The starting design is an 88-residue minibinder that lays two helices against its target, a CHC2 zinc finger domain-containing protein from Comamonadaceae.

Target sequence: MKHISRKPAASSRTPSGYTGFSKRPSAKSSWVEIDPSVVFEDLLPDLAHGNNGFAWACCVFHDDNNPSLCVNVESGWYKCMSSNCGATGSNIVGFVSRLLGYEYAETRDYLEQHYG

Starting binder: QNQKNKKKKRATKRQRWQIRMLARIAKELLREYRAASRAGRREIRSEMRLVYLAIISGLEEYSNFTRRERREYKSLVEQLYRVLQEPQ

The two are predicted to dock like this:
């Protein structure tokens, strides 16, 4: 069953890959650029895809039956259009950090473990 | 035989709704850009570029926006383009 336990990063370093996101080398190169589309499709199961990577789903940050969350599956950008929510960010690490309540570095470790 | 013309298609209700939502996002990004610090503007410009491309793609691809919608979307595209032409 799910525990609310934070695992410290087993690896100590954060890589940099290109201008958008840090890429963390390790002894086995476990960190790579994470494809935001894979993460969004896993976390937002009924995405309604549109042009240029934009897609819509019911927001995961507030209770909503309307597809108020817009994401870009190529960039990791997201914005909830509900005025009572307004969750927004520019990358997939920030999206998952907000969803899980993890710090940024911890979120990168999580993503590497689950999608890397 | 038909001349080869750029072919537009009718947007579905979902596609029209999606472009309408991107237009709302464009308005919010333009407002946020004007209020943002220099550091915040770089990320806002990145989103503005993505939104710009999506709206212009919709204007080129779809045949069934109203005249009012086309004016609004073209105006937003022009405003976004002006920001994207600014030096960083």
């Amino acid at each position: 069953m799910k525990h609310i336990s934070r695992k410290p990063a087993a690896s100590s370093r954060t890589p940099s890959g290109y201008t958008g996101f840090s890429k963390r080398p390790s002894a086995k190169s476990s960190w790579v650029e994470i494809d935001p589309s894979v993460v969004f499709e896993d976390l937002l199961p009924d995405l309604a895809h549109g042009n240029n990577g934009f897609a819509w789903a019911c927001c995961v940050f507030h209770d909503d039956n309307n597809p108020s969350l817009c994401v870009n599956v190529e960039s990791g950008w997201y914005k909830c259009m509900s005025s009572n929510c307004g969750a927004t960010g520019s990358n997939i690490v920030g999206f998952v950090s907000r969803l899980l309540g993890y710090e940024y570095a911890e979120t990168r470790d999580y993503l590497e473990q689950h999608y890397g | 035989q038909n001349q080869k013309n750029k072919k537009k298609k009718r947007a579905t209700k979902r596609q029209r709704w999606q472009i309408r939502m991107l237009a709302r996002i464009a308005k919010e990004l333009l407002r946020e850009y004007r209020a943002a610090s220099r550091a915040g503007r770089r990320e806002i410009r990145s989103e503005m570029r993505l939104v710009y491309l999506a709206i212009i793609s919709g204007l080129e691809e779809y045949s069934n926006f109203t005249r009012r919608e086309r004016r609004e979307y073209k105006s937003l595209v022009e405003q976004l383009y002006r920001v994207l032409q600014e030096p960083q």

On the binder's first helix, W17, Q18, M21 and L22 gather around target W56, I25 rests against target C70, W77 and M81, and E28 and E32 form salt bridges with target K79. The second helix meets target W77 through E47 and covers target F54 with L50, V51 and A54. From a loop, binder Y62 hydrogen-bonds to target N51.

All structures and binding outcomes here are computed, not measured. Each candidate is compared with the working design, the best one so far.

## Candidate 1: E47→K

If E47→K is applied to the binder, predicted binding drops sharply. The glutamate, on the second helix, packs against target W77 and hydrogen-bonds to it. Lysine reverses the charge and cannot accept a hydrogen bond from the tryptophan's ring NH, which may be why no reliable pose emerges. E47 stays.

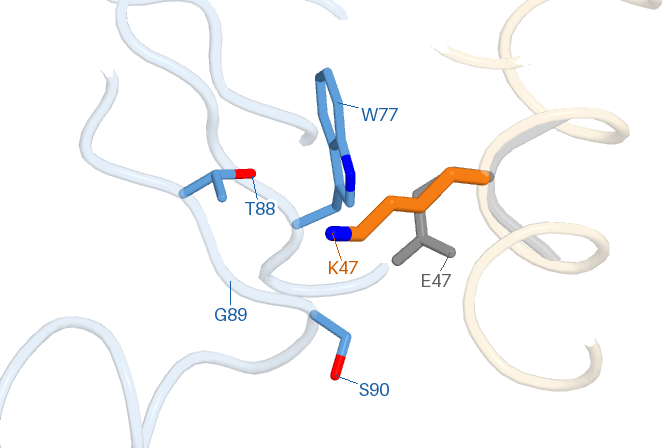
E47→K laid onto the earlier pose near target W77 and S90, with the old side chain gray, the new one orange and target residues blue. Here and below, any dashes link polar atoms that lie close in one sampled model; the discussion ignores those that don't recur across predictions.

## Candidate 2: R14→F and L53→N

Swapped into the working design, R14→F and L53→N boost predicted binding. On the first helix, arginine only grazes target A48, whereas phenylalanine settles against target A48, H49, G50 and W56. Binder Q18 also gains a hydrogen bond to the backbone of target N51. Position 53, on the second helix, just brushes target N52 before and after. A flat ring plausibly suits this stretch of strand, though the mutations are not tested apart. Both are kept.

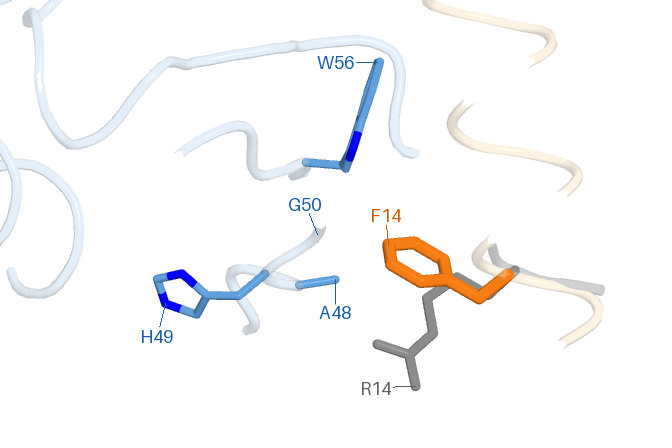
R14→F beside target A48, H49, G50 and W56.

## Candidate 3: L22→A and Y62→W

The candidate with L22→A and Y62→W shows a large loss in predicted affinity. Binder L22, on the first helix, lies against target F54 and W56, and alanine removes most of that greasy side chain. In the loop, tryptophan lacks the hydroxyl that tyrosine can offer target N51. No trustworthy pose is found and either mutation could be responsible, so neither is kept.

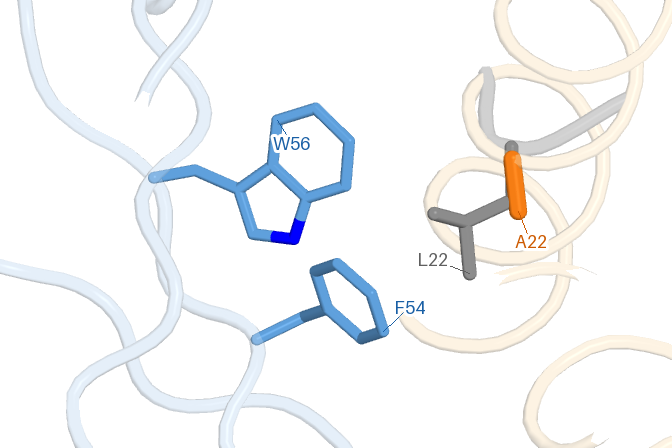
L22→A laid onto the earlier pose, with target F54 and W56.

## Candidate 4: E47→R

Predicted binding with E47→R falls far behind the working design. The binder adopts a different pose, with arginine against target W56 where glutamate had met target W77. Together with the lysine result, this suggests that a long, positive side chain does not fit beside W77. The mutation is dropped.

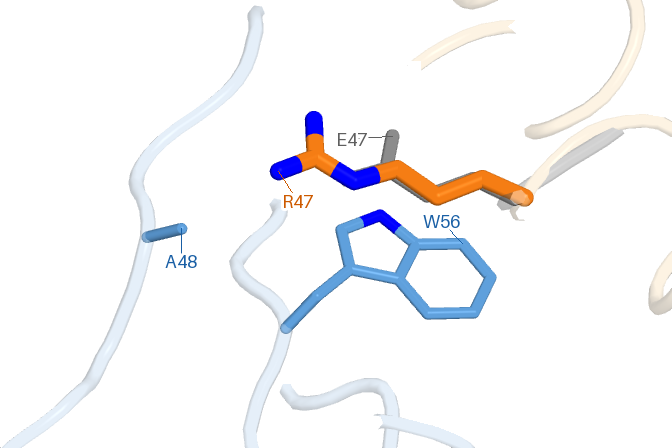
E47→R near target A48 and W56, with the old binder laid onto the new pose.

## Candidate 5: F14→L

With F14→L, binding is expected to go down. Leucine still reaches target G50 and W56 and adds N51, but gives up A48 and H49. The pose shifts, and binder Q18 loses its bond to the backbone of target N51. Being hydrophobic is apparently not enough here, and the broad ring may matter. F14 remains.

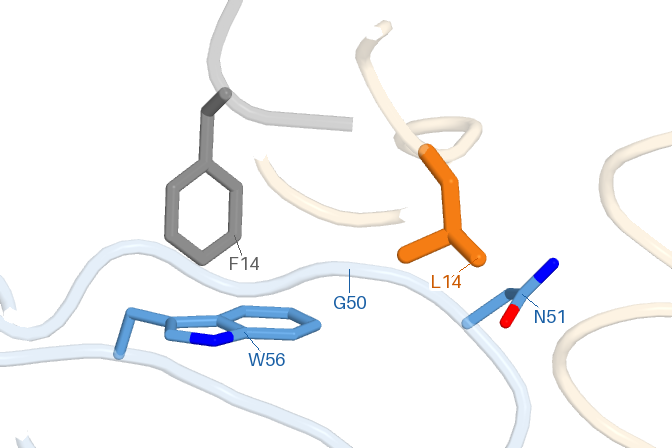
F14→L near target G50, N51 and W56, with the old binder laid onto the new pose.

## Candidate 6: K27→R and E47→Q

Introducing K27→R and E47→Q strengthens modelled binding. Position 27, on the first helix, has no lasting target contact with either residue. Glutamine at 47 keeps glutamate's reach, along with its packing and hydrogen bond to target W77, but sheds the charge. Binder E28 now also packs against target K79. A neutral amide may suit the tryptophan better, but the credit cannot be divided. Both mutations join the working design.

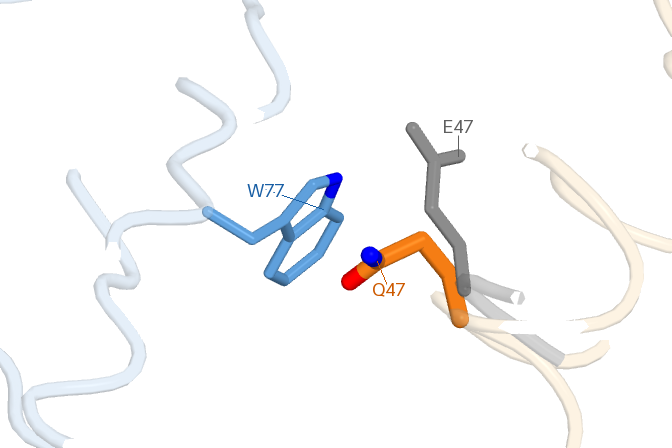
E47→Q beside target W77.

## Candidate 7: Q47→E and L50→E

For Q47→E with L50→E, the prediction is a loss in affinity. The restored glutamate at 47 touches target W77 without hydrogen-bonding to it. The one at 50, a turn along the second helix, still lies against target F54 but brings negative charge close to target E74. The pose shifts, and binder M21 loses contact with target M81. Repulsion may contribute, though neither mutation is isolated. Both are discarded.

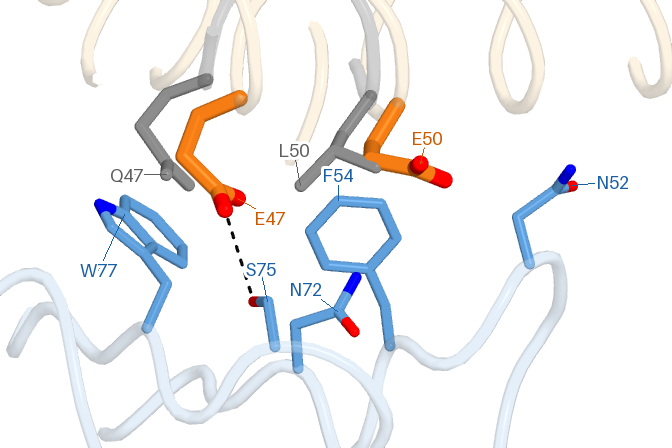
L50→E and Q47→E among target N52, F54, S75 and W77.

## Candidate 8: L22→R

Modelled binding of the L22→R candidate trails the working design by a wide margin, and no dependable pose appears. Leucine gives target F54 and W56 a compact, nonpolar partner. Arginine is longer and charged, and probably cannot settle into the same space. This time position 22 alone accounts for the result, and L22 is retained.

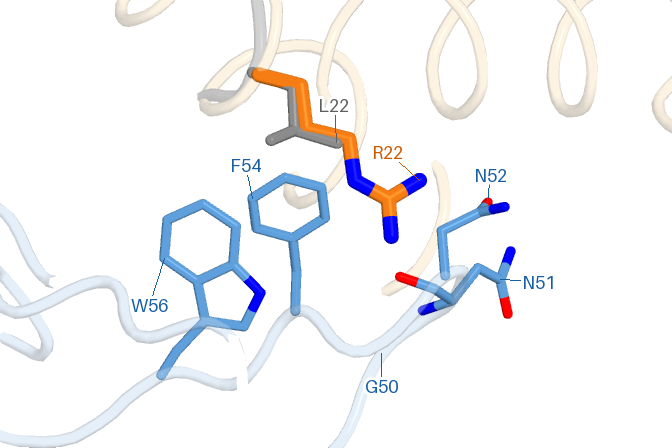
L22→R laid onto the earlier pose, near target N51, F54 and W56.

## Candidate 9: E32→K

If the binder takes E32→K, predicted binding falls steeply. The glutamate, on the first helix, forms a salt bridge with target K79. Lysine makes no sustained contact, and nearby binder E28 stops packing against K79. The likely cause is that an attraction has been replaced by like charges. E32 stays.

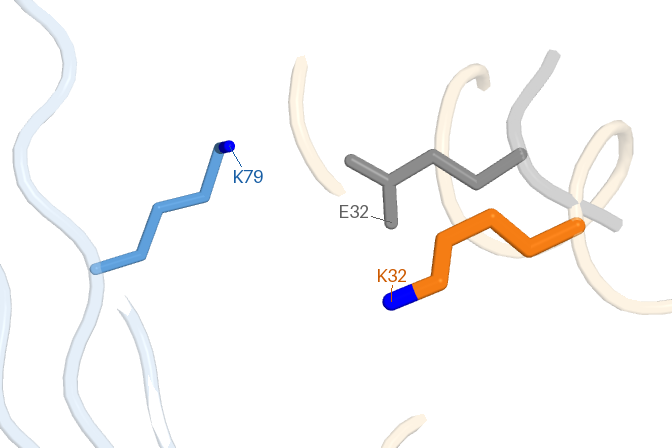
E32→K with target K79.

## Candidate 10: Y52→R

Placed in the working design, Y52→R improves predicted binding. Neither residue at this second-helix position holds a contact with the target. Elsewhere, binder Q18 gains another hydrogen bond to target N51, and binder S57 gains one to target N52. The effect seems indirect, and the contacts do not show how it arises. R52 is carried forward.

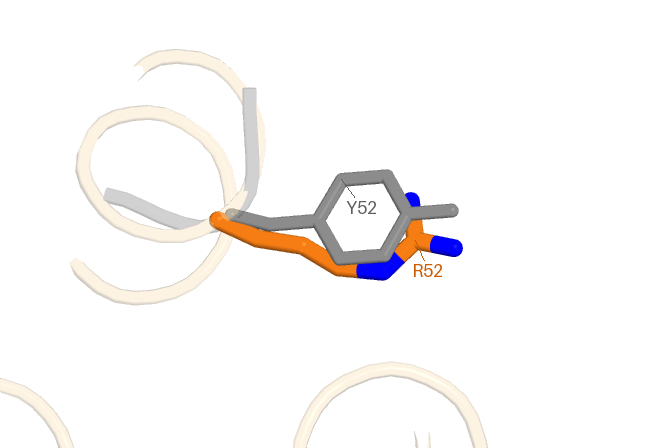
Y52→R, with no target residue close enough to draw.

## Candidate 11: L22→T and E43→P

Pairing L22→T with E43→P gives a large loss in computed affinity. Threonine, smaller and more polar than leucine, leaves target F54 and only skims W56. On the second helix, proline loses glutamate's faint contact with target S90 and may disturb the helical backbone. Binder Q18 and Y62 each lose a hydrogen bond to target N51. The result fits the other substitutions at 22, though proline could share the blame. Neither is kept.

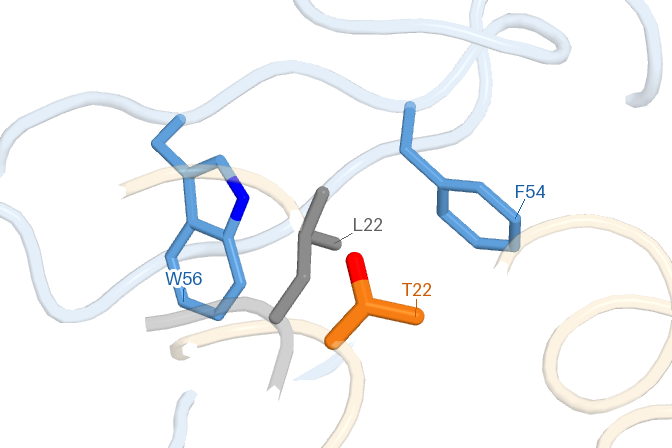
L22→T beside target F54 and W56.

## Candidate 12: E61→Q

Expected binding with E61→Q is far below that of the working design. The glutamate, late in the second helix, makes only glancing contact with target N51, and glutamine loses even that. Binder Q18 trades a hydrogen bond to target N51 for one to W56, while binder S57 lets go of target N52 and binder F14 of target H49. The carboxylate may help organize this polar patch, although its own contact is too faint to explain so large a drop. E61 is retained.

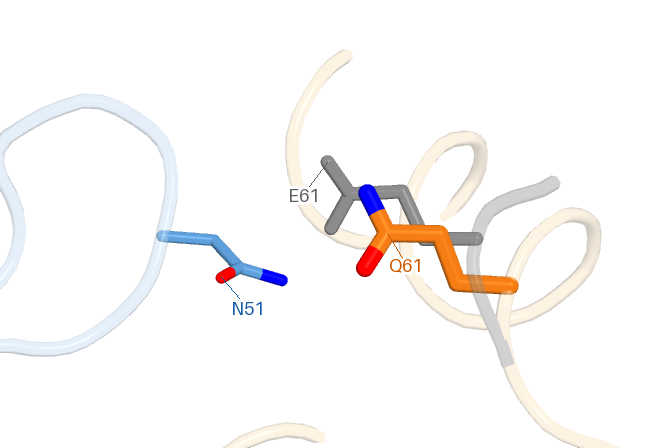
E61→Q near target N51.

## Candidate 13: L50→D

Apply L50→D, and predicted binding goes up. Aspartate packs against target F54 as leucine did, while binder S57 gains a hydrogen bond to target N51 and binder Y62 now packs against that residue. Being shorter than the glutamate tried earlier, aspartate may keep its charge clear of target E74, though that does not explain why it beats leucine. D50 enters the working design.

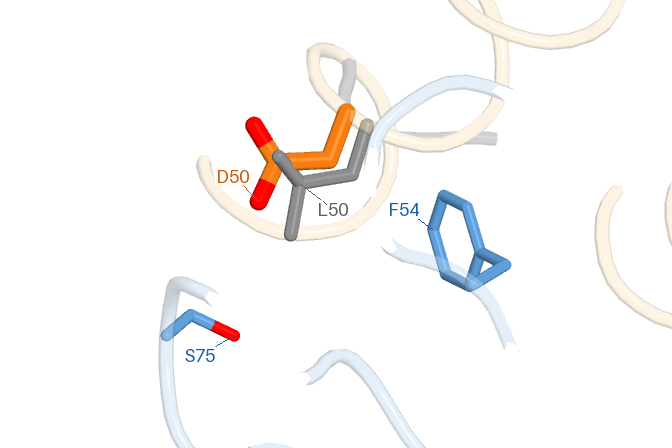
L50→D beside target F54 and S75.

## Candidate 14: F14→H

Swapping in F14→H impairs predicted binding. Phenylalanine rests on target A48 and H49, while histidine hardly reaches A48. Binder Q18 also loses its packing on target G50 and its hydrogen bonds to target N51. The smaller, more polar ring seems unable to seat this part of the helix as well. F14 stays.

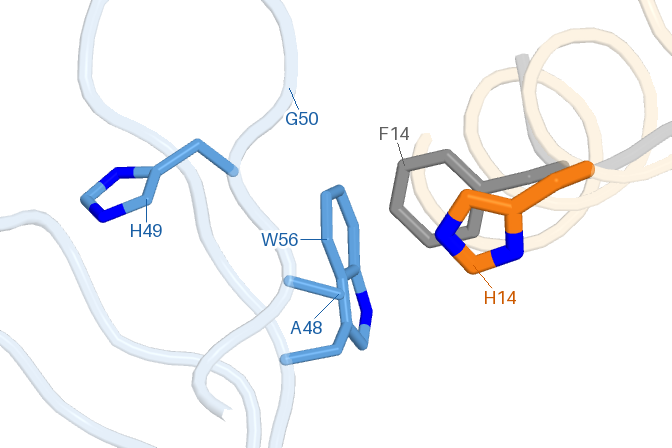
F14→H near target A48, H49, G50 and W56.

## Candidate 15: I19→M

The I19→M candidate comes out with a large loss in predicted affinity. Isoleucine, on the first helix, lightly touches target N51, and methionine makes no stable contact. Binder Q47 gains a hydrogen bond to target W77, but binder F14 slips off target H49 and binder Q18 loses target G50 and the N51 backbone. The branched isoleucine may brace its neighbors in a way that flexible methionine cannot. I19 is kept.

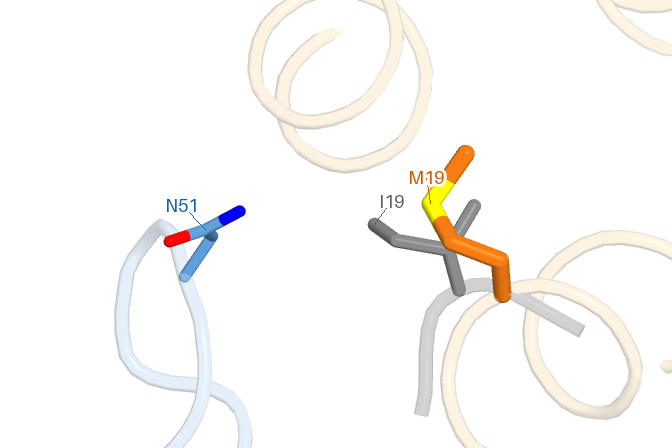
I19→M near target N51.

## Candidate 16: Q47→D

Computed binding with Q47→D lags far behind the working design. Glutamine at this stage only packs against target W77, whereas aspartate both packs and hydrogen-bonds there. Binder Y62, however, stops packing on target N51. A shorter, charged side chain might reach W77 at a cost to the fit elsewhere, but the contacts do not account for the size of the loss. Q47 remains.

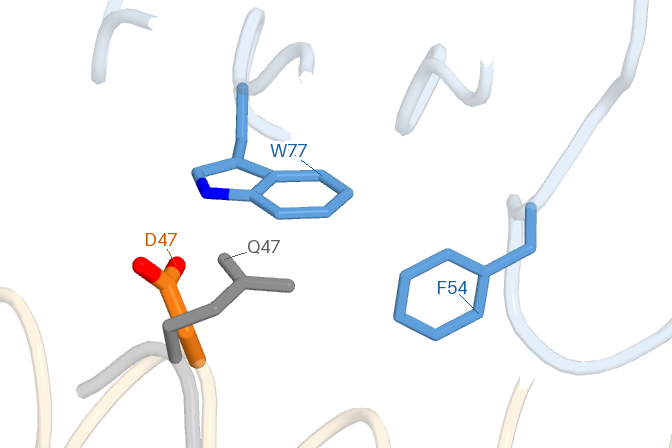
Q47→D beside target F54 and W77.

## What the target wants

The best design is candidate 13, which carries R14→F, K27→R, E47→Q, L50→D, Y52→R and L53→N. It is predicted to bind far better than the starting design, and its interface is modelled with confidence.

Final binder: QNQKNKKKKRATKFQRWQIRMLARIARELLREYRAASRAGRREIRSQMRDVRNAIISGLEEYSNFTRRERREYKSLVEQLYRVLQEPQ

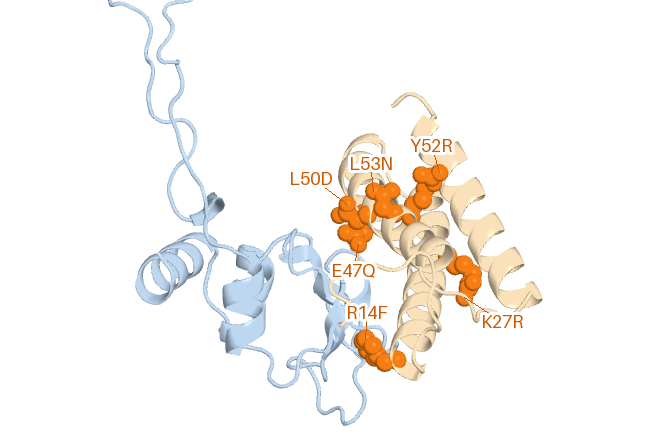
The whole final complex, with the target pale blue, the binder pale orange and side chains that differ from the start as orange spheres.

The predictions favor nonpolar cover for the target's exposed aromatics. Binder W17, M21, L22, I25 and V51 provide it across target F54, W56 and W77, and of these only L22 is varied: every candidate that replaces it fares much worse. At binder position 14, phenylalanine suits target A48 and H49 better than leucine or histidine.

Around that core, the predictions favor specific polar partners. Target K79 calls for acidic residues, supplied by binder E28 and E32. Beside target W77, the preferred designs have neutral, mid-length glutamine at binder position 47, and beside target F54, short aspartate at 50. Target N51 and N52 anchor a hydrogen-bond network with binder Q18, S57, E61 and Y62, which seems to benefit indirectly from binder R52.

The models argue against positive charge at binder positions 22, 32 and 47, aspartate at 47, and possibly glutamate at 50. They also favor leaving binder I19 and E61 alone, since even conservative mutations there loosen the network around target N51 and sharply weaken predicted binding.